Researcher: A tryptophan in a short helix stands out at this site, on a ribonuclease H1 N-terminal domain-containing protein from Aquilegia coerulea.

The target sequence is MDKKDNKYAVYRGRNPGVYDSWLKAKQQVDKYPRNCYEKLDPVTGKSPSKPYVVHRGREPGVYDSWRRTHPQVVGHPNASYEKAKSFDDAHGN

The starting minibinder is LPKELRGLSEEDVEDFENFLDDIPDYVQENIDRMSIEDAVDYGRRRFRRVYAGKKHLSRSTKRRLFNLLSRQVTDFYGFALFNLQ

Predicted structure:
């Protein structure tokens, strides 16, 4: 049975880097303050482009990844954000 | 290494990691039509099927792996809802 090509990028954690399993990545972020990580696109091997809307945060607006959204909301009192269905939806189109 | 995996052979650890790694893909593909309870139940059913025949593992060891599996599926579900859709 072919092994799945699941990779996870840890941006903030015990040892930042790319890990080839969920369990390995989780060890880097579990109970780590303000951790930041994401699953990489298995086809491109890169951070997936996904729409996030920050309603309340350091700089409200539309962002294209969790990596870019994280500094706007994590550690910010009363932060409010959501993942939109599409970039058009995030911009109110 | 999670404490639940301490004392296991390298082969048994690898078997569990490979078993667990198939569950994130299923959850990601179906998350729009499954609850967290559905995801955990899926993981638990697969665990019982795969691990029932592993006679070299003690009942205590299987219980620890079952609990670790349940926690990882729960955590992955939350991760997937926010980061992968």

Modeller: All structures and effects on binding here are computed, and none has been tested experimentally.

Researcher: The first trial is p.Asn83Met, in binder helix 3. The starting design has no reliable pose, so the asparagine's contacts are unknown. How is the favourability of binding affected?

Modeller: It is predicted to rise. Methionine rests against target Glu38, and its backbone hydrogen-bonds to target Lys83. A longer, nonpolar side chain may help seat the helix. We keep it.

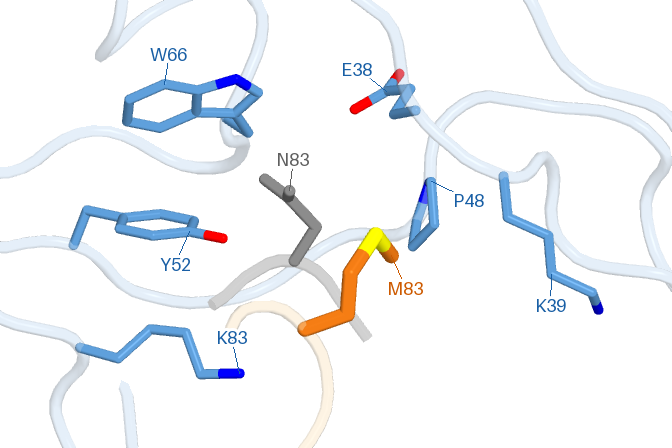
p.Asn83Met near target Glu38, Trp66 and Lys83, with the old side chain gray, the new orange and target residues blue. Only one of the repeated predictions is pictured each time, with dashes for its possible hydrogen bonds; the description keeps to bonds found in a majority of the models.

Researcher: In helix 1, Asp25 hydrogen-bonds to target Asn6. Would p.Asp25Ser bind less well than the best design so far?

Modeller: Yes, far less well in the prediction, with no dependable pose. Serine may be too short to reach Asn6.

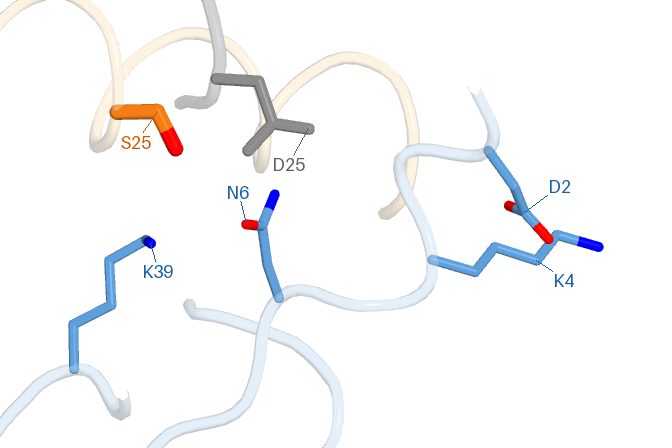
p.Asp25Ser near target Lys4 and Asn6.

Researcher: Asp75, in helix 3, forms a salt bridge with target Lys26 but lies near the like-charged target Asp30. Does p.Asp75Leu tighten or loosen the modelled complex?

Modeller: It loosens it greatly, leaving the pose uncertain. The salt bridge probably outweighs the repulsion.

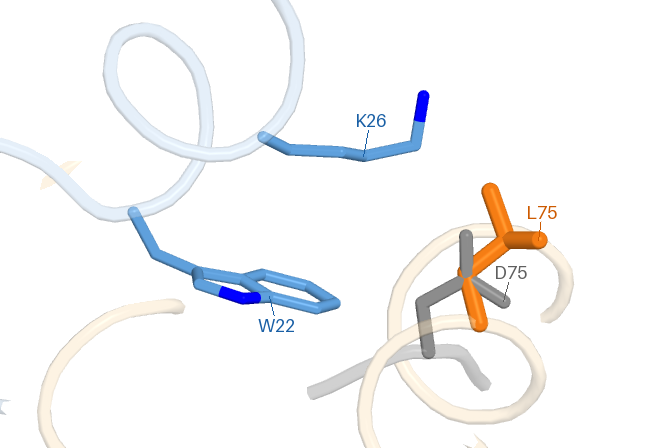
p.Asp75Leu near target Trp22 and Lys26.

Researcher: Asp21, in helix 1, only grazes target Asn6, Asp20, Ser21 and Trp22. What does p.Asp21Tyr do to binding?

Modeller: Predicted binding falls sharply, and no clear pose emerges. The ring may be too bulky here.

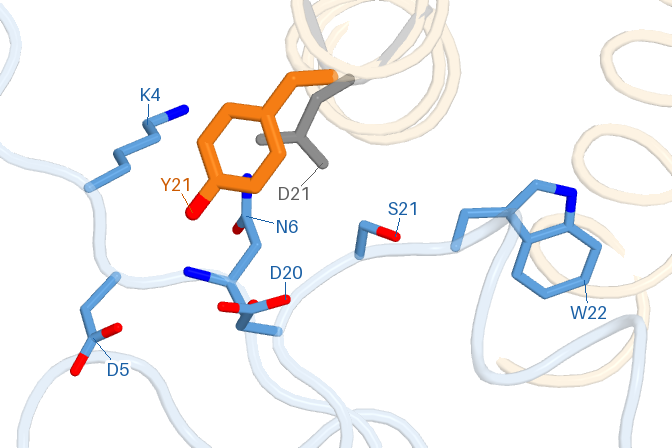
p.Asp21Tyr overlaid on the earlier pose, near target Asn6, Ser21 and Trp22.

Researcher: Tyr77, in helix 3, has no consistent target contact. Would p.Tyr77Phe bind less well?

Modeller: Yes, much less well in the model, which finds no reliable pose. The contacts don't explain this.

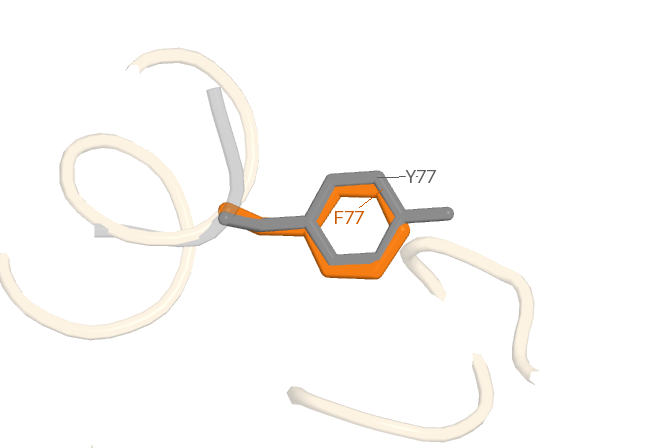
p.Tyr77Phe overlaid on the earlier pose, with no target residue close enough to draw.

Researcher: Pro2, in the opening loop, leans on target Gln27. Does p.Pro2Ala tighten or loosen the complex?

Modeller: The modelled complex loosens greatly and loses its defined pose. Proline's rigid ring may hold the loop in place.

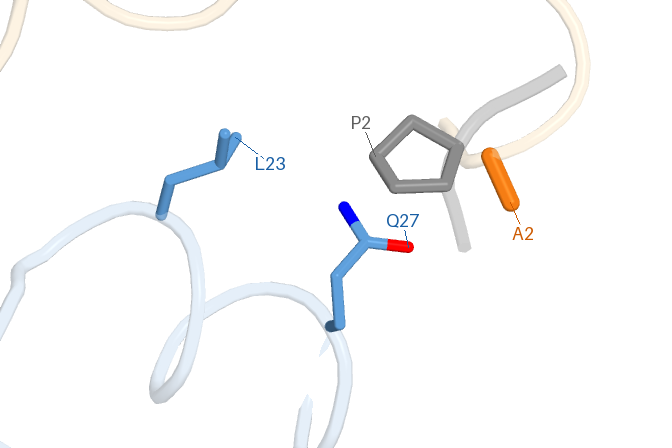
p.Pro2Ala overlaid on the earlier pose, near target Leu23 and Gln27.

Researcher: Phe82, in helix 3, lies against target Trp66 and Tyr81, with a backbone hydrogen bond to target Lys83. How does p.Phe82His affect binding?

Modeller: It is predicted to weaken, and the pose becomes doubtful. A smaller, polar ring probably suits this aromatic patch less.

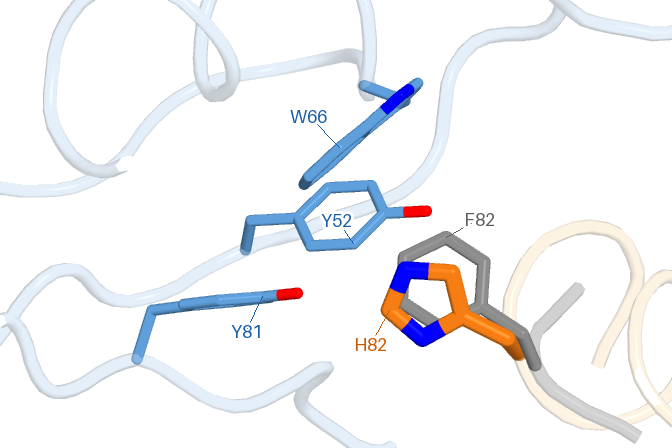
p.Phe82His near target Trp66 and Tyr81.

Researcher: Gln28, in helix 1, just brushes target Lys39. Would p.Gln28Glu bind less well?

Modeller: No, it is expected to bind far better. Glutamate forms a salt bridge with Lys39, apparently by adding charge while keeping glutamine's reach. It joins Met83 in the best design so far.

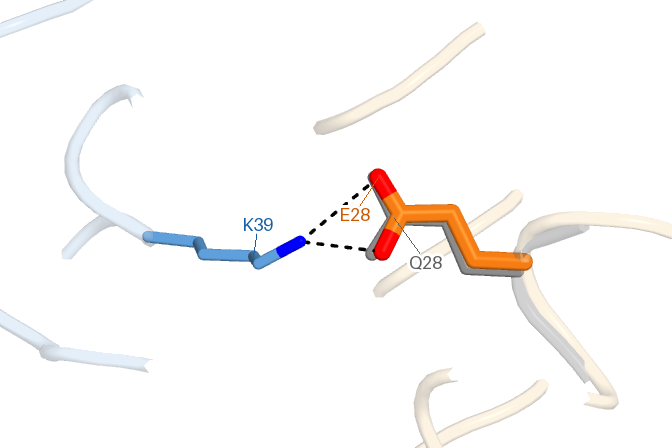
p.Gln28Glu beside target Lys39.

Researcher: Does p.Glu28Asp, shortening that partner of Lys39, tighten or loosen the complex?

Modeller: It loosens it considerably in the model. The salt bridge survives, but binder Leu1 loses its backbone bond to target Gln27, and Met83 leaves target Trp66. Reaching Lys39 with a shorter chain may shift the binder.

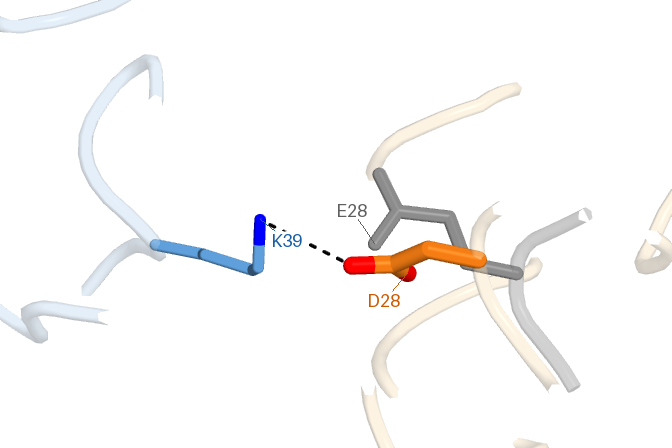
p.Glu28Asp beside target Lys39.

Researcher: With Glu28 present, Phe82 has the same partners as before. How does p.Phe82His affect binding now?

Modeller: Predicted binding drops steeply. Histidine touches Trp66 and hydrogen-bonds to Tyr81, but the backbone bond to target Lys83 goes, as does Leu1's to Gln27. The new polar contact seems a poor substitute for phenylalanine's packing.

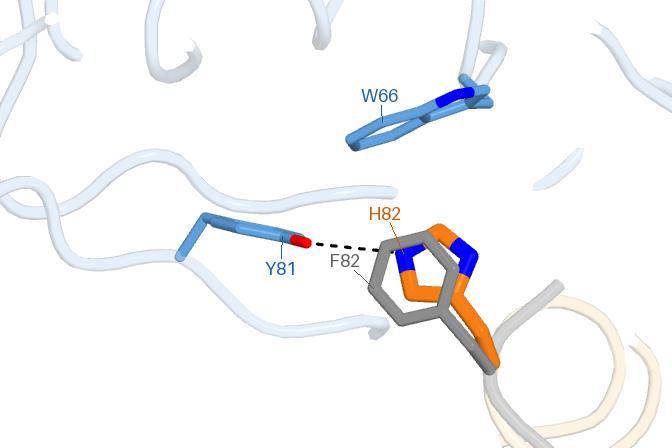
p.Phe82His near target Trp66 and Tyr81.

Researcher: Would p.Pro2Asn with p.Phe82Leu, replacing the residues on target Gln27 and the aromatic patch, bind less well?

Modeller: Yes, by prediction. Asparagine only skims target Leu23 and Gln27. Leucine still meets Trp66 and Tyr81, but its backbone bonds to target Tyr52 instead of Lys83. Either change could be responsible.

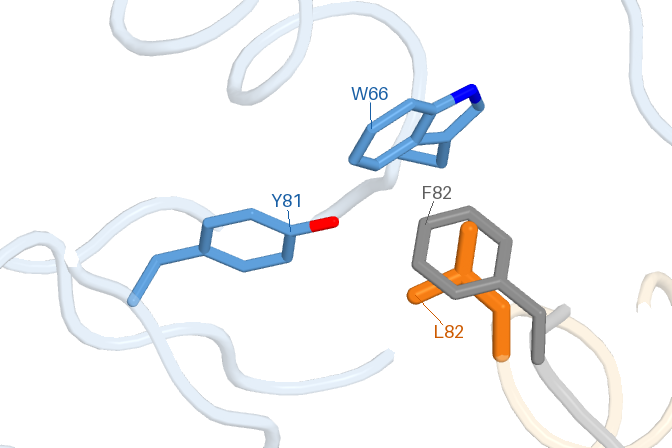
p.Phe82Leu near target Trp66 and Tyr81.

Researcher: Asp22, in helix 1, has no lasting contact. Met83 now touches target Glu38 and Trp66, with a backbone bond to target Lys50. Does p.Asp22Gln with p.Met83Arg tighten or loosen the complex?

Modeller: The computed complex is far looser, with no trustworthy pose. Arginine may be repelled by nearby target lysines, though the two changes can't be separated.

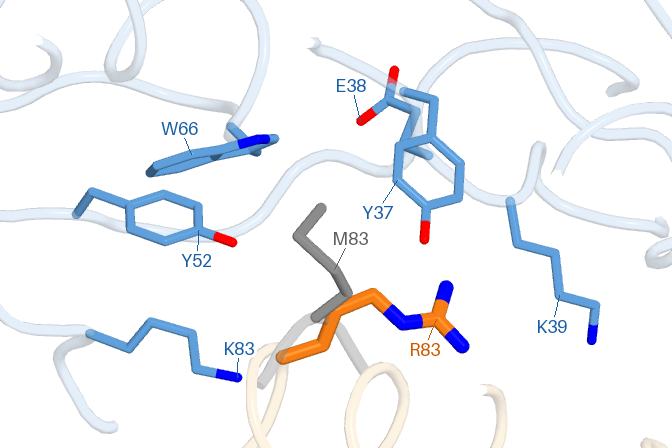
p.Met83Arg overlaid on the earlier pose, near target Glu38, Lys39, Trp66 and Lys83.

Researcher: How does p.Met83Val alone, at that contact with Glu38 and Trp66, affect binding?

Modeller: It becomes much less favourable in the model. Valine keeps Trp66 but misses Glu38, and its backbone bonds to Tyr52 instead. A short, branched side chain probably fits less well and is less suited to a helix.

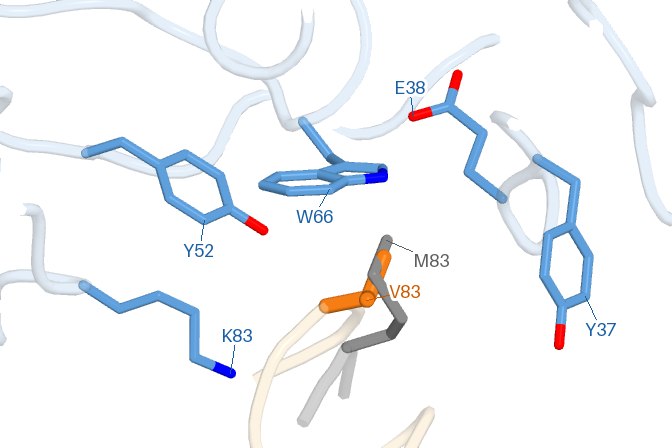
p.Met83Val near target Glu38, Tyr52 and Trp66.

Researcher: Glu29, in helix 1, grazes target Met1, and Leu81, in helix 3, grazes target Lys83. Would p.Glu29Arg with p.Leu81Pro bind less well?

Modeller: Yes, far less well by prediction, without a settled pose. Proline may distort the helix, but the charge reversal could also contribute.

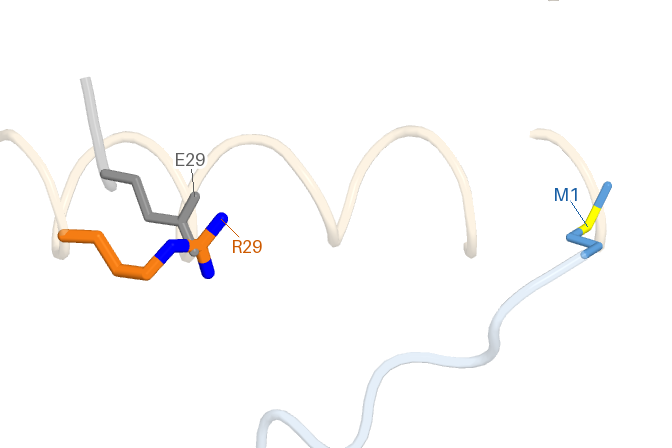
p.Glu29Arg near target Met1.

Researcher: Asp22 lacks a steady partner, while Phe79, in helix 3, sits against target Tyr8, Trp22, Tyr37, Glu38 and Lys39. Does p.Asp22Tyr with p.Phe79Tyr tighten or loosen the complex?

Modeller: It tightens the modelled complex. Binder Tyr22 covers target Met1 and Lys4 and hydrogen-bonds to the backbone of target Asp2. Tyr79 keeps most of the old packing and hydrogen-bonds to the Lys39 backbone. Binder Asn18 also engages the target's N-terminus, while Met83 releases Glu38 and Lys50. Either tyrosine could supply the gain, and both carry forward.

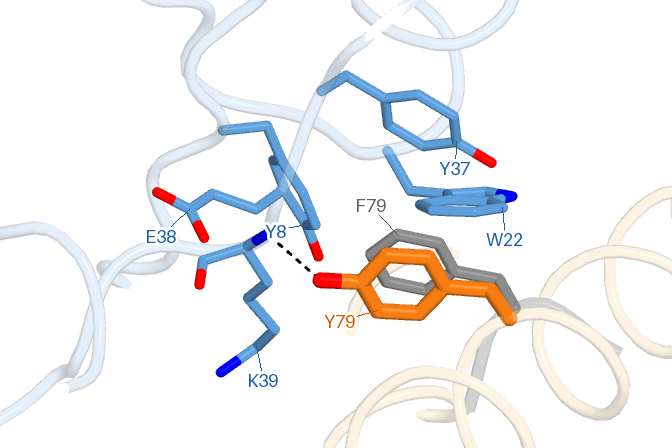
p.Phe79Tyr near target Trp22, Tyr37, Glu38 and Lys39.

Researcher: Leu20, in helix 1, contacts target Leu23, and Asp75 still pairs with Lys26. How does p.Leu20Tyr with p.Asp75Ser affect binding?

Modeller: Predicted binding falls heavily, and the pose is unresolved. Losing the salt bridge would fit the p.Asp75Leu result, though tyrosine might also crowd Leu23.

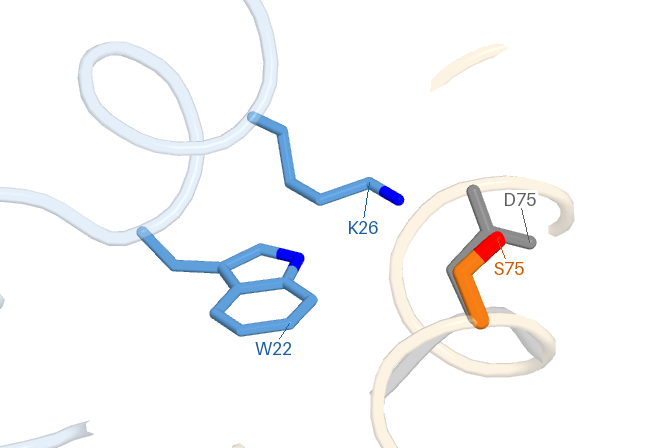
p.Asp75Ser overlaid on the earlier pose, near target Trp22 and Lys26.

Researcher: Glu28 pairs with target Lys39, and Tyr79 spans target Trp22 and Tyr37 through Lys39. Would p.Glu28Leu with p.Tyr79Glu bind less well?

Modeller: Yes, it is expected to bind much less well. Leucine finds no steady partner. Glu79 gains a salt bridge to Lys26 and a hydrogen bond to Tyr37, but these apparently cannot offset the combined loss of aromatic packing and the Lys39 bridge.

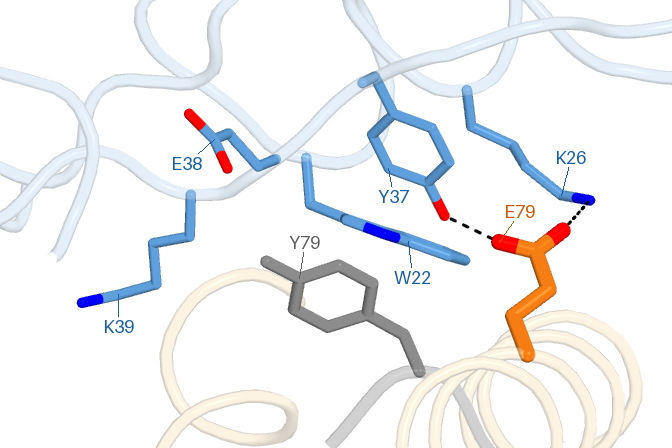
p.Tyr79Glu near target Trp22, Lys26, Tyr37 and Lys39.

Researcher: Which design is best overall?

Modeller: The one carrying p.Asp22Tyr, p.Gln28Glu, p.Phe79Tyr and p.Asn83Met. It has a confidently modelled interface and is predicted to bind far better than the start.

Its sequence is LPKELRGLSEEDVEDFENFLDYIPDYVEENIDRMSIEDAVDYGRRRFRRVYAGKKHLSRSTKRRLFNLLSRQVTDFYGYALFMLQ

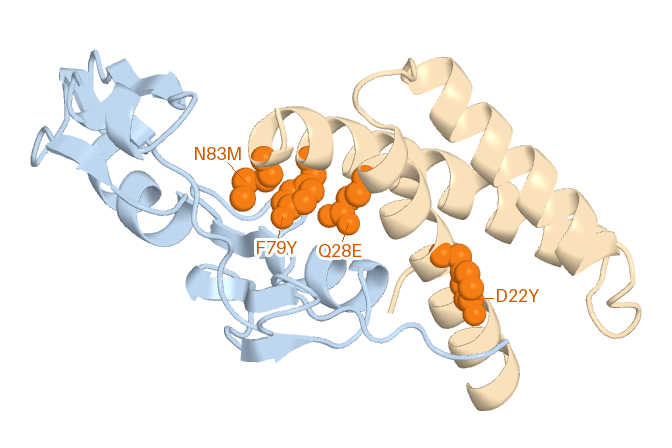
The final complex, with the target pale blue, the binder pale orange and changed side chains as orange spheres.

Researcher: What does this target want from a binder?

Modeller: The predictions favor acidic side chains facing its lysines: Glu28, with its full reach, for Lys39, Asp75 for Lys26, and Asp25 for Lys4 and Asn6. Binder Asp21 adds hydrogen bonds to target Asn6, Tyr8 and Trp22.

They also favor large, mostly nonpolar side chains on its aromatic surfaces: Tyr79 alongside Phe76 at target Trp22, and Phe82 and Met83 at target Trp66. Binder Phe16 and Leu20 cover target Leu23, Pro2 meets target Gln27, and Tyr22, tested only together with Tyr79, holds the target's N-terminus.

The changes to avoid, by these predictions, are shortening or neutralizing those acids, putting a bulky ring at binder position 21, histidine at 82 or valine at 83, and replacing Pro2 or Tyr77 with the close alternatives tried here.